Client: The target is a DUF7079 family protein from Burkholderia sp. Ac-20379: MRSARSGGLSDLNTPMNTATREFVWAIMSEFFVDTEIDYDAEAAKLARFPEDALRTIFFEDVAPVCGPNLLTPIPPIWLGFDTRALVAAIHLQRAKCERSLTSRLRHRAAVCYYRLRLGGVWKDVAAALERARPPAP

The starting minibinder is: SYEKLKKLKLLSKKEVKILKKGLESDDDEEFEKAKDKFYKIMSKKVKNLKEVRKSIDYYIDSYETGLISQENARKTLLNIVDFFSN

Folding the sequences together gives this model.
Amino acid sequence: MRSARSGGLSDLNTPMNTATREFVWAIMSEFFVDTEIDYDAEAAKLARFPEDALRTIFFEDVAPVCGPNLLTPIPPIWLGFDTRALVAAIHLQRAKCERSLTSRLRHRAAVCYYRLRLGGVWKDVAAALERARPPAP
Amino acid sequence: SYEKLKKLKLLSKKEVKILKKGLESDDDEEFEKAKDKFYKIMSKKVKNLKEVRKSIDYYIDSYETGLISQENARKTLLNIVDFFSN
Repeated sequence: MRSARSGGLSDLNTPMNTATREFVWAIMSEFFVDTEIDYDAEAAKLARFPEDALRTIFFEDVAPVCGPNLLTPIPPIWLGFDTRALVAAIHLQRAKCERSLTSRLRHRAAVCYYRLRLGGVWKDVAAALERARPPAP
Repeated sequence: SYEKLKKLKLLSKKEVKILKKGLESDDDEEFEKAKDKFYKIMSKKVKNLKEVRKSIDYYIDSYETGLISQENARKTLLNIVDFFSN
């Protein structure tokens, strides 16, 4: 990048590429299954990414697709998410939001809902991310 | 409310038998027919059970879009049939 920006340059101009985002989506879907979740194993795969970016992806991209599984009154015994279908569903959701104000507003409402309902799940993920990061010298 | 839902016993013995036969089938066409029948029957039975209705809609849509496998859908739908059986 040859464009000069202020002291937050690396944080502002280093978006995840598509392949990396899709990897993060797939790993994050494992936090939405009904079986016992190995938070440390899954978080270790994500620990190199900034926590604020992961939090945004968790609530804005993954929770609207996978979140209903955690909120069912008759929980299934086990539910895995197909990686290809998950990635396709999230891309479709994002494309709808780019093309339609109504879709964008529904999506923002869904994100608010999942932030309220799944904040505890995120706290467990965040704690595991902290455990996976190297300690400060 | 899980225990309250379990007491509803929404499916008759005849309905349970018909649905289980199709949902347990190794024939993909028979499974698809049973899935559609399950959805039709349950949608009527749970029309006033908003959260149960949303859950069923979610699992049917998840299967139809490929988000969950046929085997997971089979297990999920059979679990619901058993949950509401007499």

Consultant: Every structure and binding outcome here is computed, not measured.

Client: What do L5I and Y59T do in round one?

Consultant: The variant is expected to be a weaker binder. Ile5 still touches target Pro73, but Thr59, in binder helix 4, trades tyrosine's hydrogen bond to target Thr72 and packing against Pro76 for contact with Trp78. The starting design remains the lead.

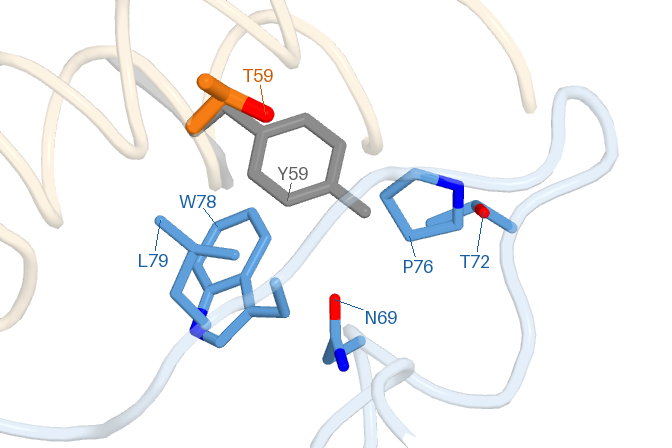
Y59T near target Thr72, Pro76 and Trp78, with the old side chain gray, the new orange and the target blue. Dashes in these pictures mark polar contacts in a single prediction; a bond that most other predictions lack is treated as absent in the text.

Client: And L67F with I68Q?

Consultant: Expect a much weaker binder, with no reliable placement on the target. Leu67, in a binder loop, had nestled against target Val65, Phe81, Ala85 and Leu86. Phenylalanine may be too bulky there, though Gln68 could also contribute.

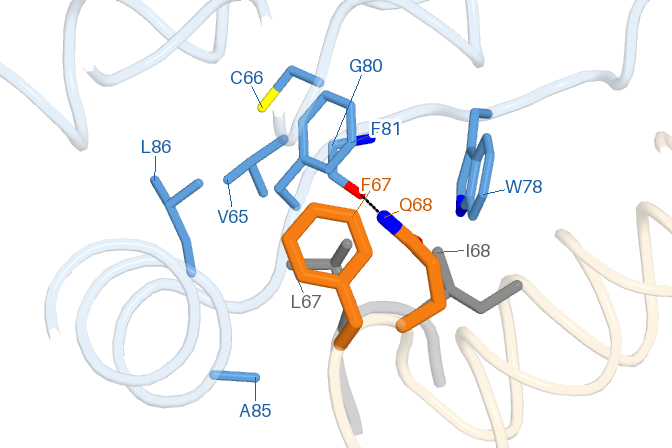
L67F and I68Q near target Val65, Gly80, Phe81 and Leu86.

Client: How about Y59L and T76V?

Consultant: This is expected to be a stronger binder and becomes the current lead. Leu59 gives up the bond to target Thr72, which binder Ser55 picks up, and rests against Trp78. In helix 5, Thr76 only grazed the target, whereas valine packs against Ile77, plausibly a better hydrophobic match.

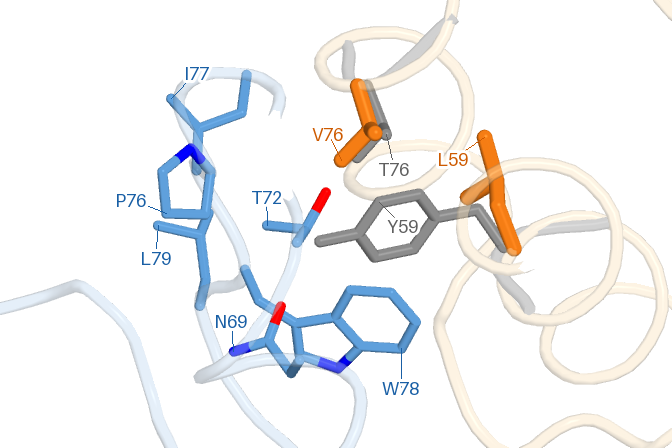
Y59L and T76V near target Thr72, Ile77 and Trp78.

Client: What about Y2M, Y58M and I68Y?

Consultant: They are predicted to make a much weaker binder, without a dependable pose. Tyr2 had covered target Pro73 and Ile74, Ile68 touched Trp78, and Tyr58 donated a hydrogen bond to the Val65 backbone, which methionine cannot do. Any of them could matter.

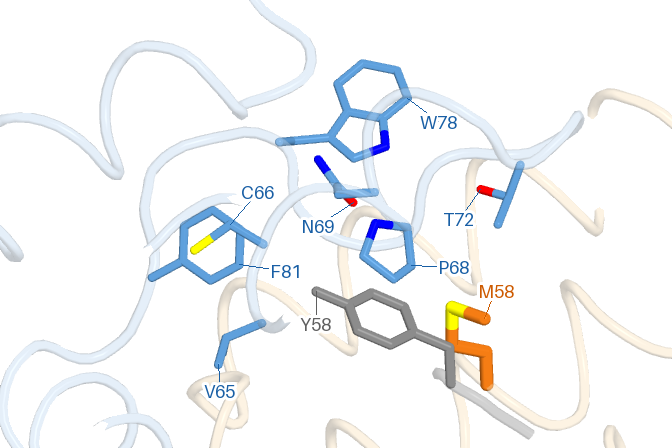
Y58M near target Val65, Pro68 and Asn69.

Client: Round five tries L5I, G66Y and I80Y.

Consultant: A stronger binder is expected, and all three enter the current lead. Tyr80, in helix 5, keeps the packing against target Ile74 and adds a hydrogen bond to Thr72, a possible source of the gain. Contacts at binder positions 5 and 66 hardly change, while Tyr2 leaves target Pro73 and Ile74.

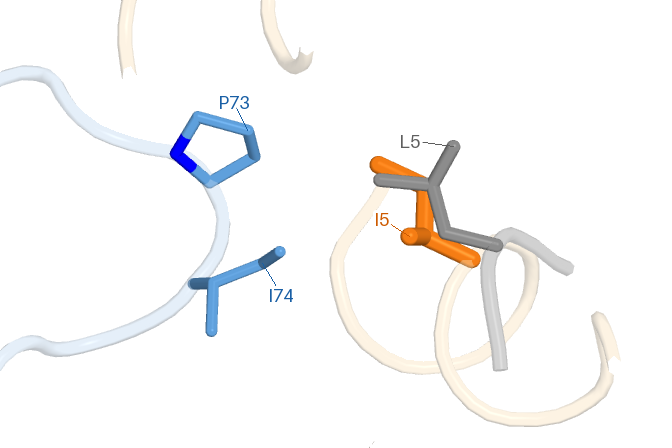
L5I near target Pro73 and Ile74.

Client: What happens with Y66G and V76E?

Consultant: The prediction is a weaker binder. Loop position 66 skims the target either way. Glu76 gains a hydrogen bond to the target's Ile77 backbone, but binder Asn72 loses its own, and the new negative charge may be repelled by nearby target Asp34.

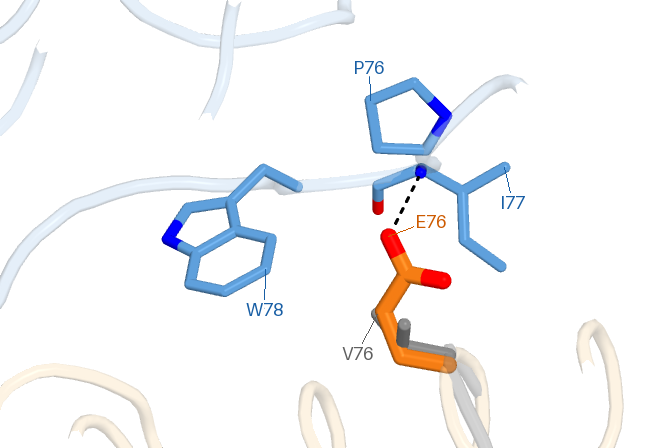
V76E near target Pro76, Ile77 and Trp78.

Client: And K75R with V76I?

Consultant: That pair is expected to bind more weakly. Arg75 now reaches target Leu79, and Ile76 adds Trp78 to valine's contacts. The extra packing leaves the decline unexplained.

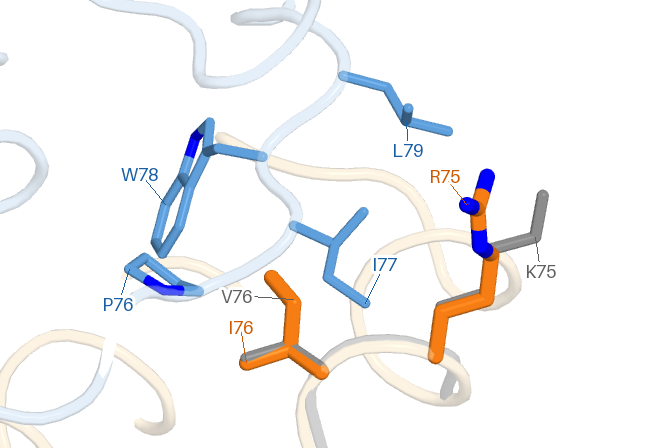
V76I and K75R near target Ile77, Trp78 and Leu79.

Client: Where do Y66G, N72H and F83I land?

Consultant: They should give a much weaker binder. In helix 5, Asn72's amide had hydrogen-bonded to the backbone of target Ile77 and Leu79; histidine bonds to Pro76 instead, perhaps fitting this loop less well. Ile83 still touches target Ile74, but binder Asn79 loses its bond to the Pro75 backbone.

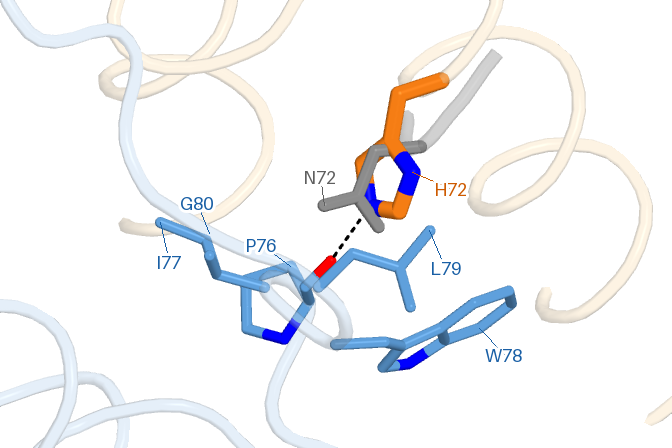
N72H near target Pro76, Ile77 and Leu79.

Client: What about F83I with F84H?

Consultant: Predicted binding is far weaker. Both helix 5 phenylalanines had packed against target Ile74. Ile83 keeps that contact, but the more polar His84 does not, and binder Tyr58, Ser62 and Ile68 come away from target Trp78.

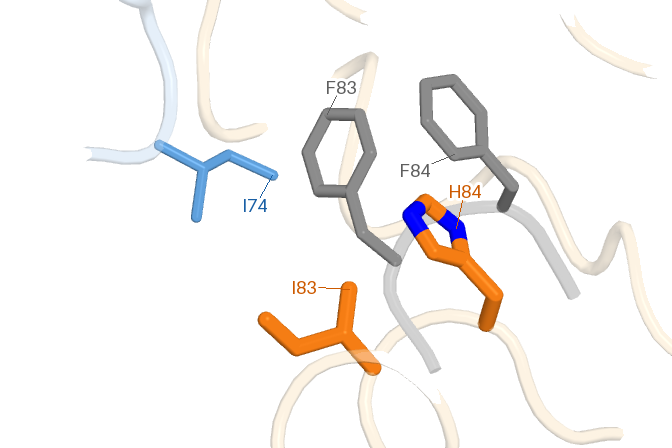
F83I and F84H near target Ile74.

Client: Round ten combines L67F, V76I and F84R.

Consultant: A far weaker binder is expected, with no trustworthy pose. Arg84 puts a charge where phenylalanine met target Ile74. Both variants carrying Phe67 lose their placement, suggesting its site suits leucine, although neither isolates that substitution.

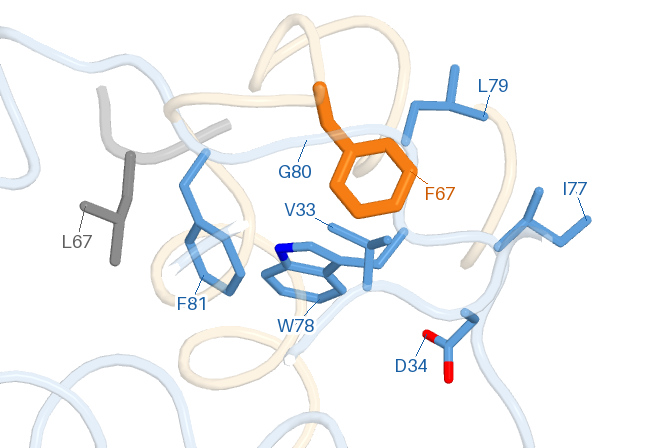
L67F, laid onto the earlier design's pose, near target Trp78, Leu79 and Phe81.

Client: And L59Y with Y66G?

Consultant: This is expected to be a stronger binder and takes over as the current lead. Where leucine touched target Trp78, Tyr59 hydrogen-bonds to Asn69 and packs against Thr72 and Leu79. Binder Tyr2 also regains target Pro73 and Ile74. Position 66 remains peripheral, so Tyr59 is the likelier cause. Since leucine featured in an earlier gain, the preference may depend on neighbors such as binder Tyr80.

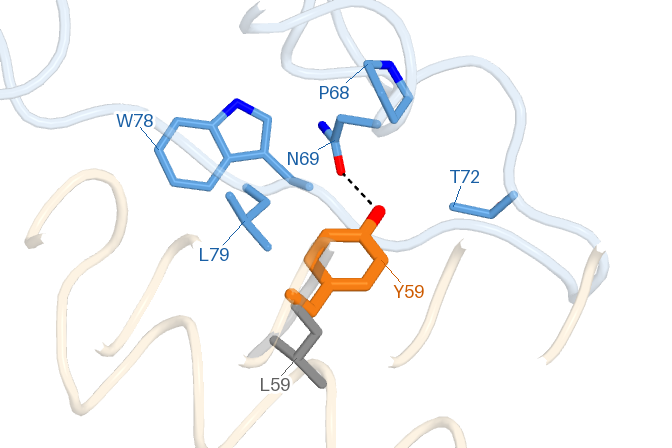
L59Y near target Asn69, Thr72, Trp78 and Leu79.

Client: How do Y59F and I68L compare?

Consultant: They are predicted to weaken binding greatly. Without a hydroxyl, Phe59 loses the bond to target Asn69 and keeps only Thr72. Leu68 drops isoleucine's contact with target Leu79, so either substitution may be responsible.

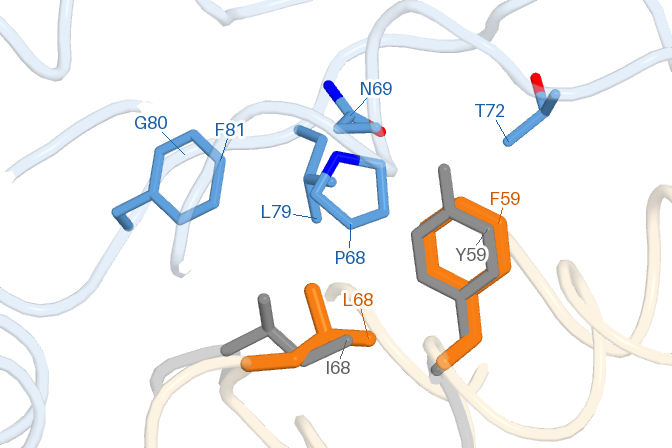
Y59F and I68L near target Asn69, Thr72 and Leu79.

Client: What about V46L, Y58W and Y80I?

Consultant: Expect a weaker binder. Position 46, in helix 3, has no lasting target contact either way. Trp58 keeps the bond to the target's Val65 backbone and adds Cys66 and Phe81, while Ile80 still meets Ile74.

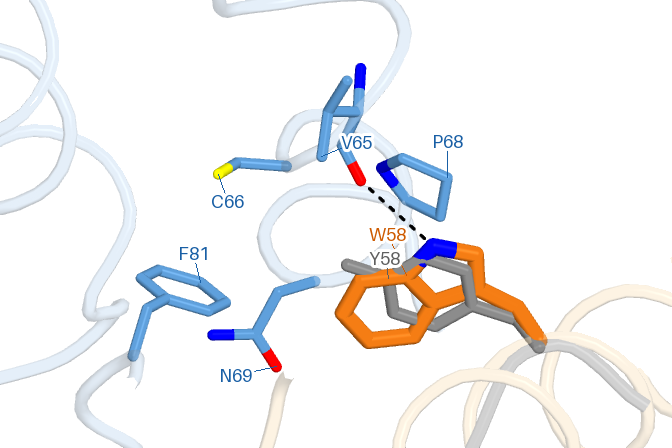
Y58W near target Val65, Cys66 and Phe81.

Client: And just Y58W with Y80I?

Consultant: This too is expected to be a weaker binder than the current lead, so V46L is not needed for the decline. Binder Ser55 again leaves target Pro73, and here Tyr59 loses packing against Asn69. Tryptophan may crowd its neighbors, or the ring at binder position 80 may be missed.

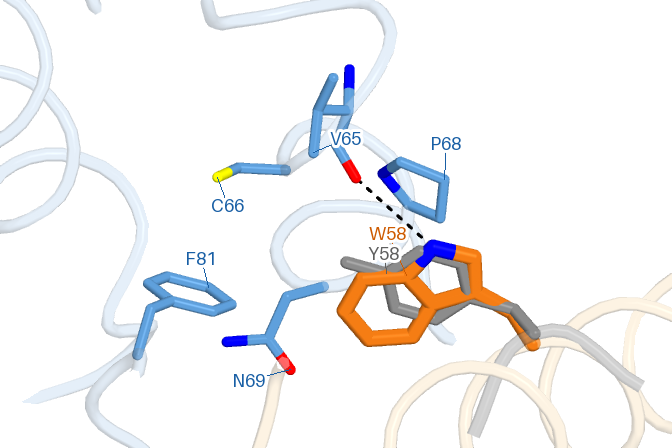
Y58W near target Pro68, Asn69 and Phe81.

Client: Round fifteen has V52I, Y59L and V76A.

Consultant: The result should be a much weaker binder. Ile52, in helix 4, only brushes target Pro73, where valine packed. Leu59 swaps the target Asn69 bond for contact with Trp78, and little Ala76 no longer reaches Leu79.

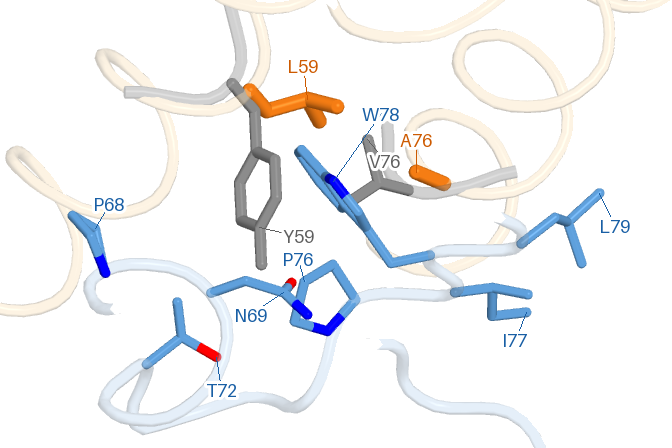
Y59L and V76A near target Asn69, Trp78 and Leu79.

Client: What do Y58A and V76E do?

Consultant: A far weaker binder is predicted, with no settled pose. Alanine can supply neither Tyr58's bond to target Val65 nor its packing against Pro68 and Asn69. Glu76 replaces a hydrophobic partner of target Leu79, but an earlier Glu76 variant kept its pose, which casts suspicion on Ala58.

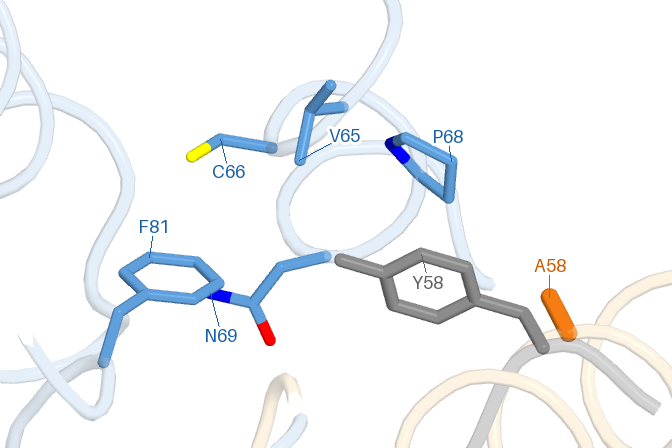
Y58A near target Val65, Pro68 and Asn69.

Client: And Y59F, Y80F and F83T?

Consultant: Expected binding falls sharply. Phe59 again lacks the target Asn69 bond, this time touching Pro76. Phe80 holds on to target Ile74, but small, polar Thr83 gives up most of the packing against Ile74 and Pro75.

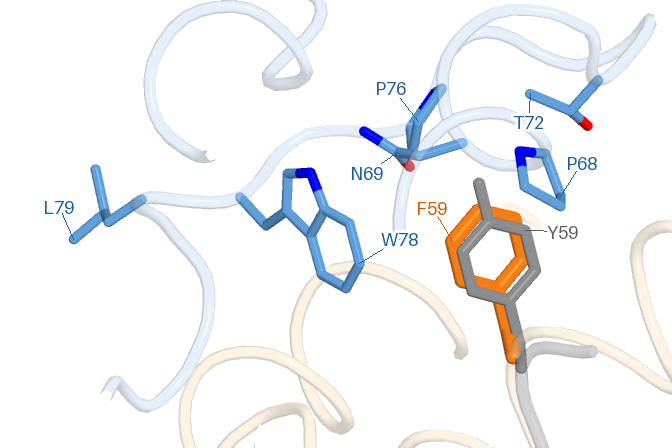
Y59F near target Asn69, Thr72 and Pro76.

Client: How about Y2S with V76D?

Consultant: That is expected to be a much weaker binder, and its pose shifts. Serine loses the ring with which Tyr2, in helix 1, covered target Pro73, Ile74 and Pro75. Asp76 moves from target Leu79 to Ile77, a hydrophobic neighbor probably ill suited to its charge.

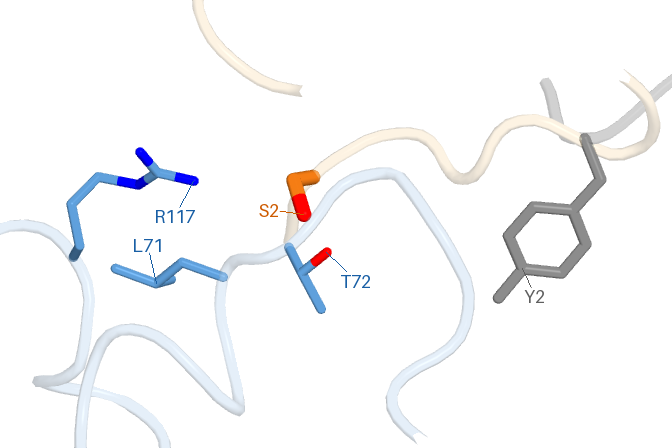
Y2S, with the old binder laid onto the new pose, near target Leu71, Thr72 and Arg117.

Client: And V76I with Y80K?

Consultant: The predictions point to a much weaker binder. Ile76 adds contact with target Ile77, and Lys80 still touches Ile74, but binder Val52 and Ser55 leave Pro73. A flexible, charged lysine may support this hydrophobic patch less well than tyrosine.

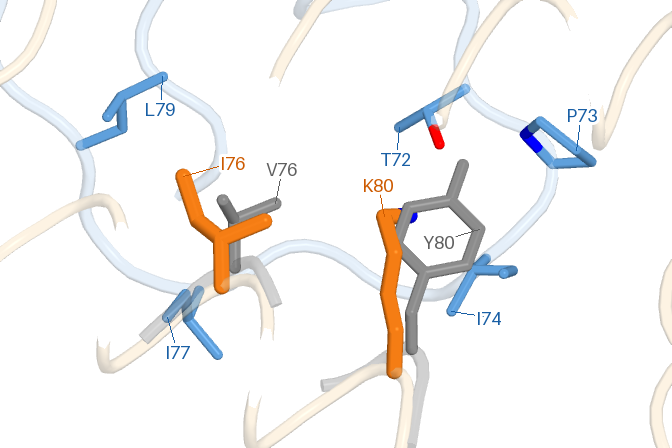
V76I and Y80K near target Pro73, Ile74, Ile77 and Leu79.

Client: Which design is best overall?

Consultant: The round eleven design, which differs from the start by L5I, T76V and I80Y. It is expected to be a much stronger binder than the starting design, and its interface is predicted with confidence. Its sequence is: SYEKIKKLKLLSKKEVKILKKGLESDDDEEFEKAKDKFYKIMSKKVKNLKEVRKSIDYYIDSYETGLISQENARKVLLNYVDFFSN

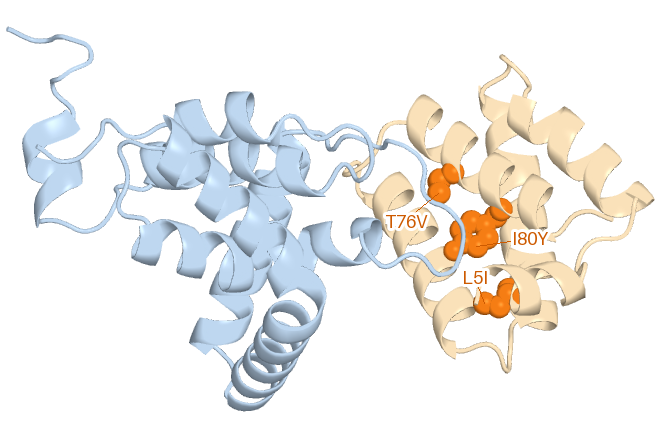
The final complex, target pale blue and binder pale orange, with side chains that differ from the start as orange spheres.

Client: What does this target want from a binder?

Consultant: The predictions favor hydrophobic cover for its proline-rich loop, anchored by hydrogen bonds. Binder Tyr2, Tyr80 and Phe83 lay aromatic rings along target Pro73, Ile74 and Pro75, with compact Val52 and Ser55 beside Pro73. Binder Tyr58 and Tyr59 combine packing with hydroxyl bonds to the target's Val65 backbone and Asn69. Binder Leu67 fits against target Val65, Phe81 and Leu86, while the branched side chains of binder Ile68 and Val76 meet target Leu79. The amides of binder Asn72 and Asn79 bond to the loop's backbone.

Most substitutions came in groups, so individual preferences are inferences. Still, the predictions favor keeping those rings and hydroxyls, and avoiding extra bulk at binder positions 58, 67 and 76, charge at 76 and 80, and polar replacements for Phe83 and Phe84.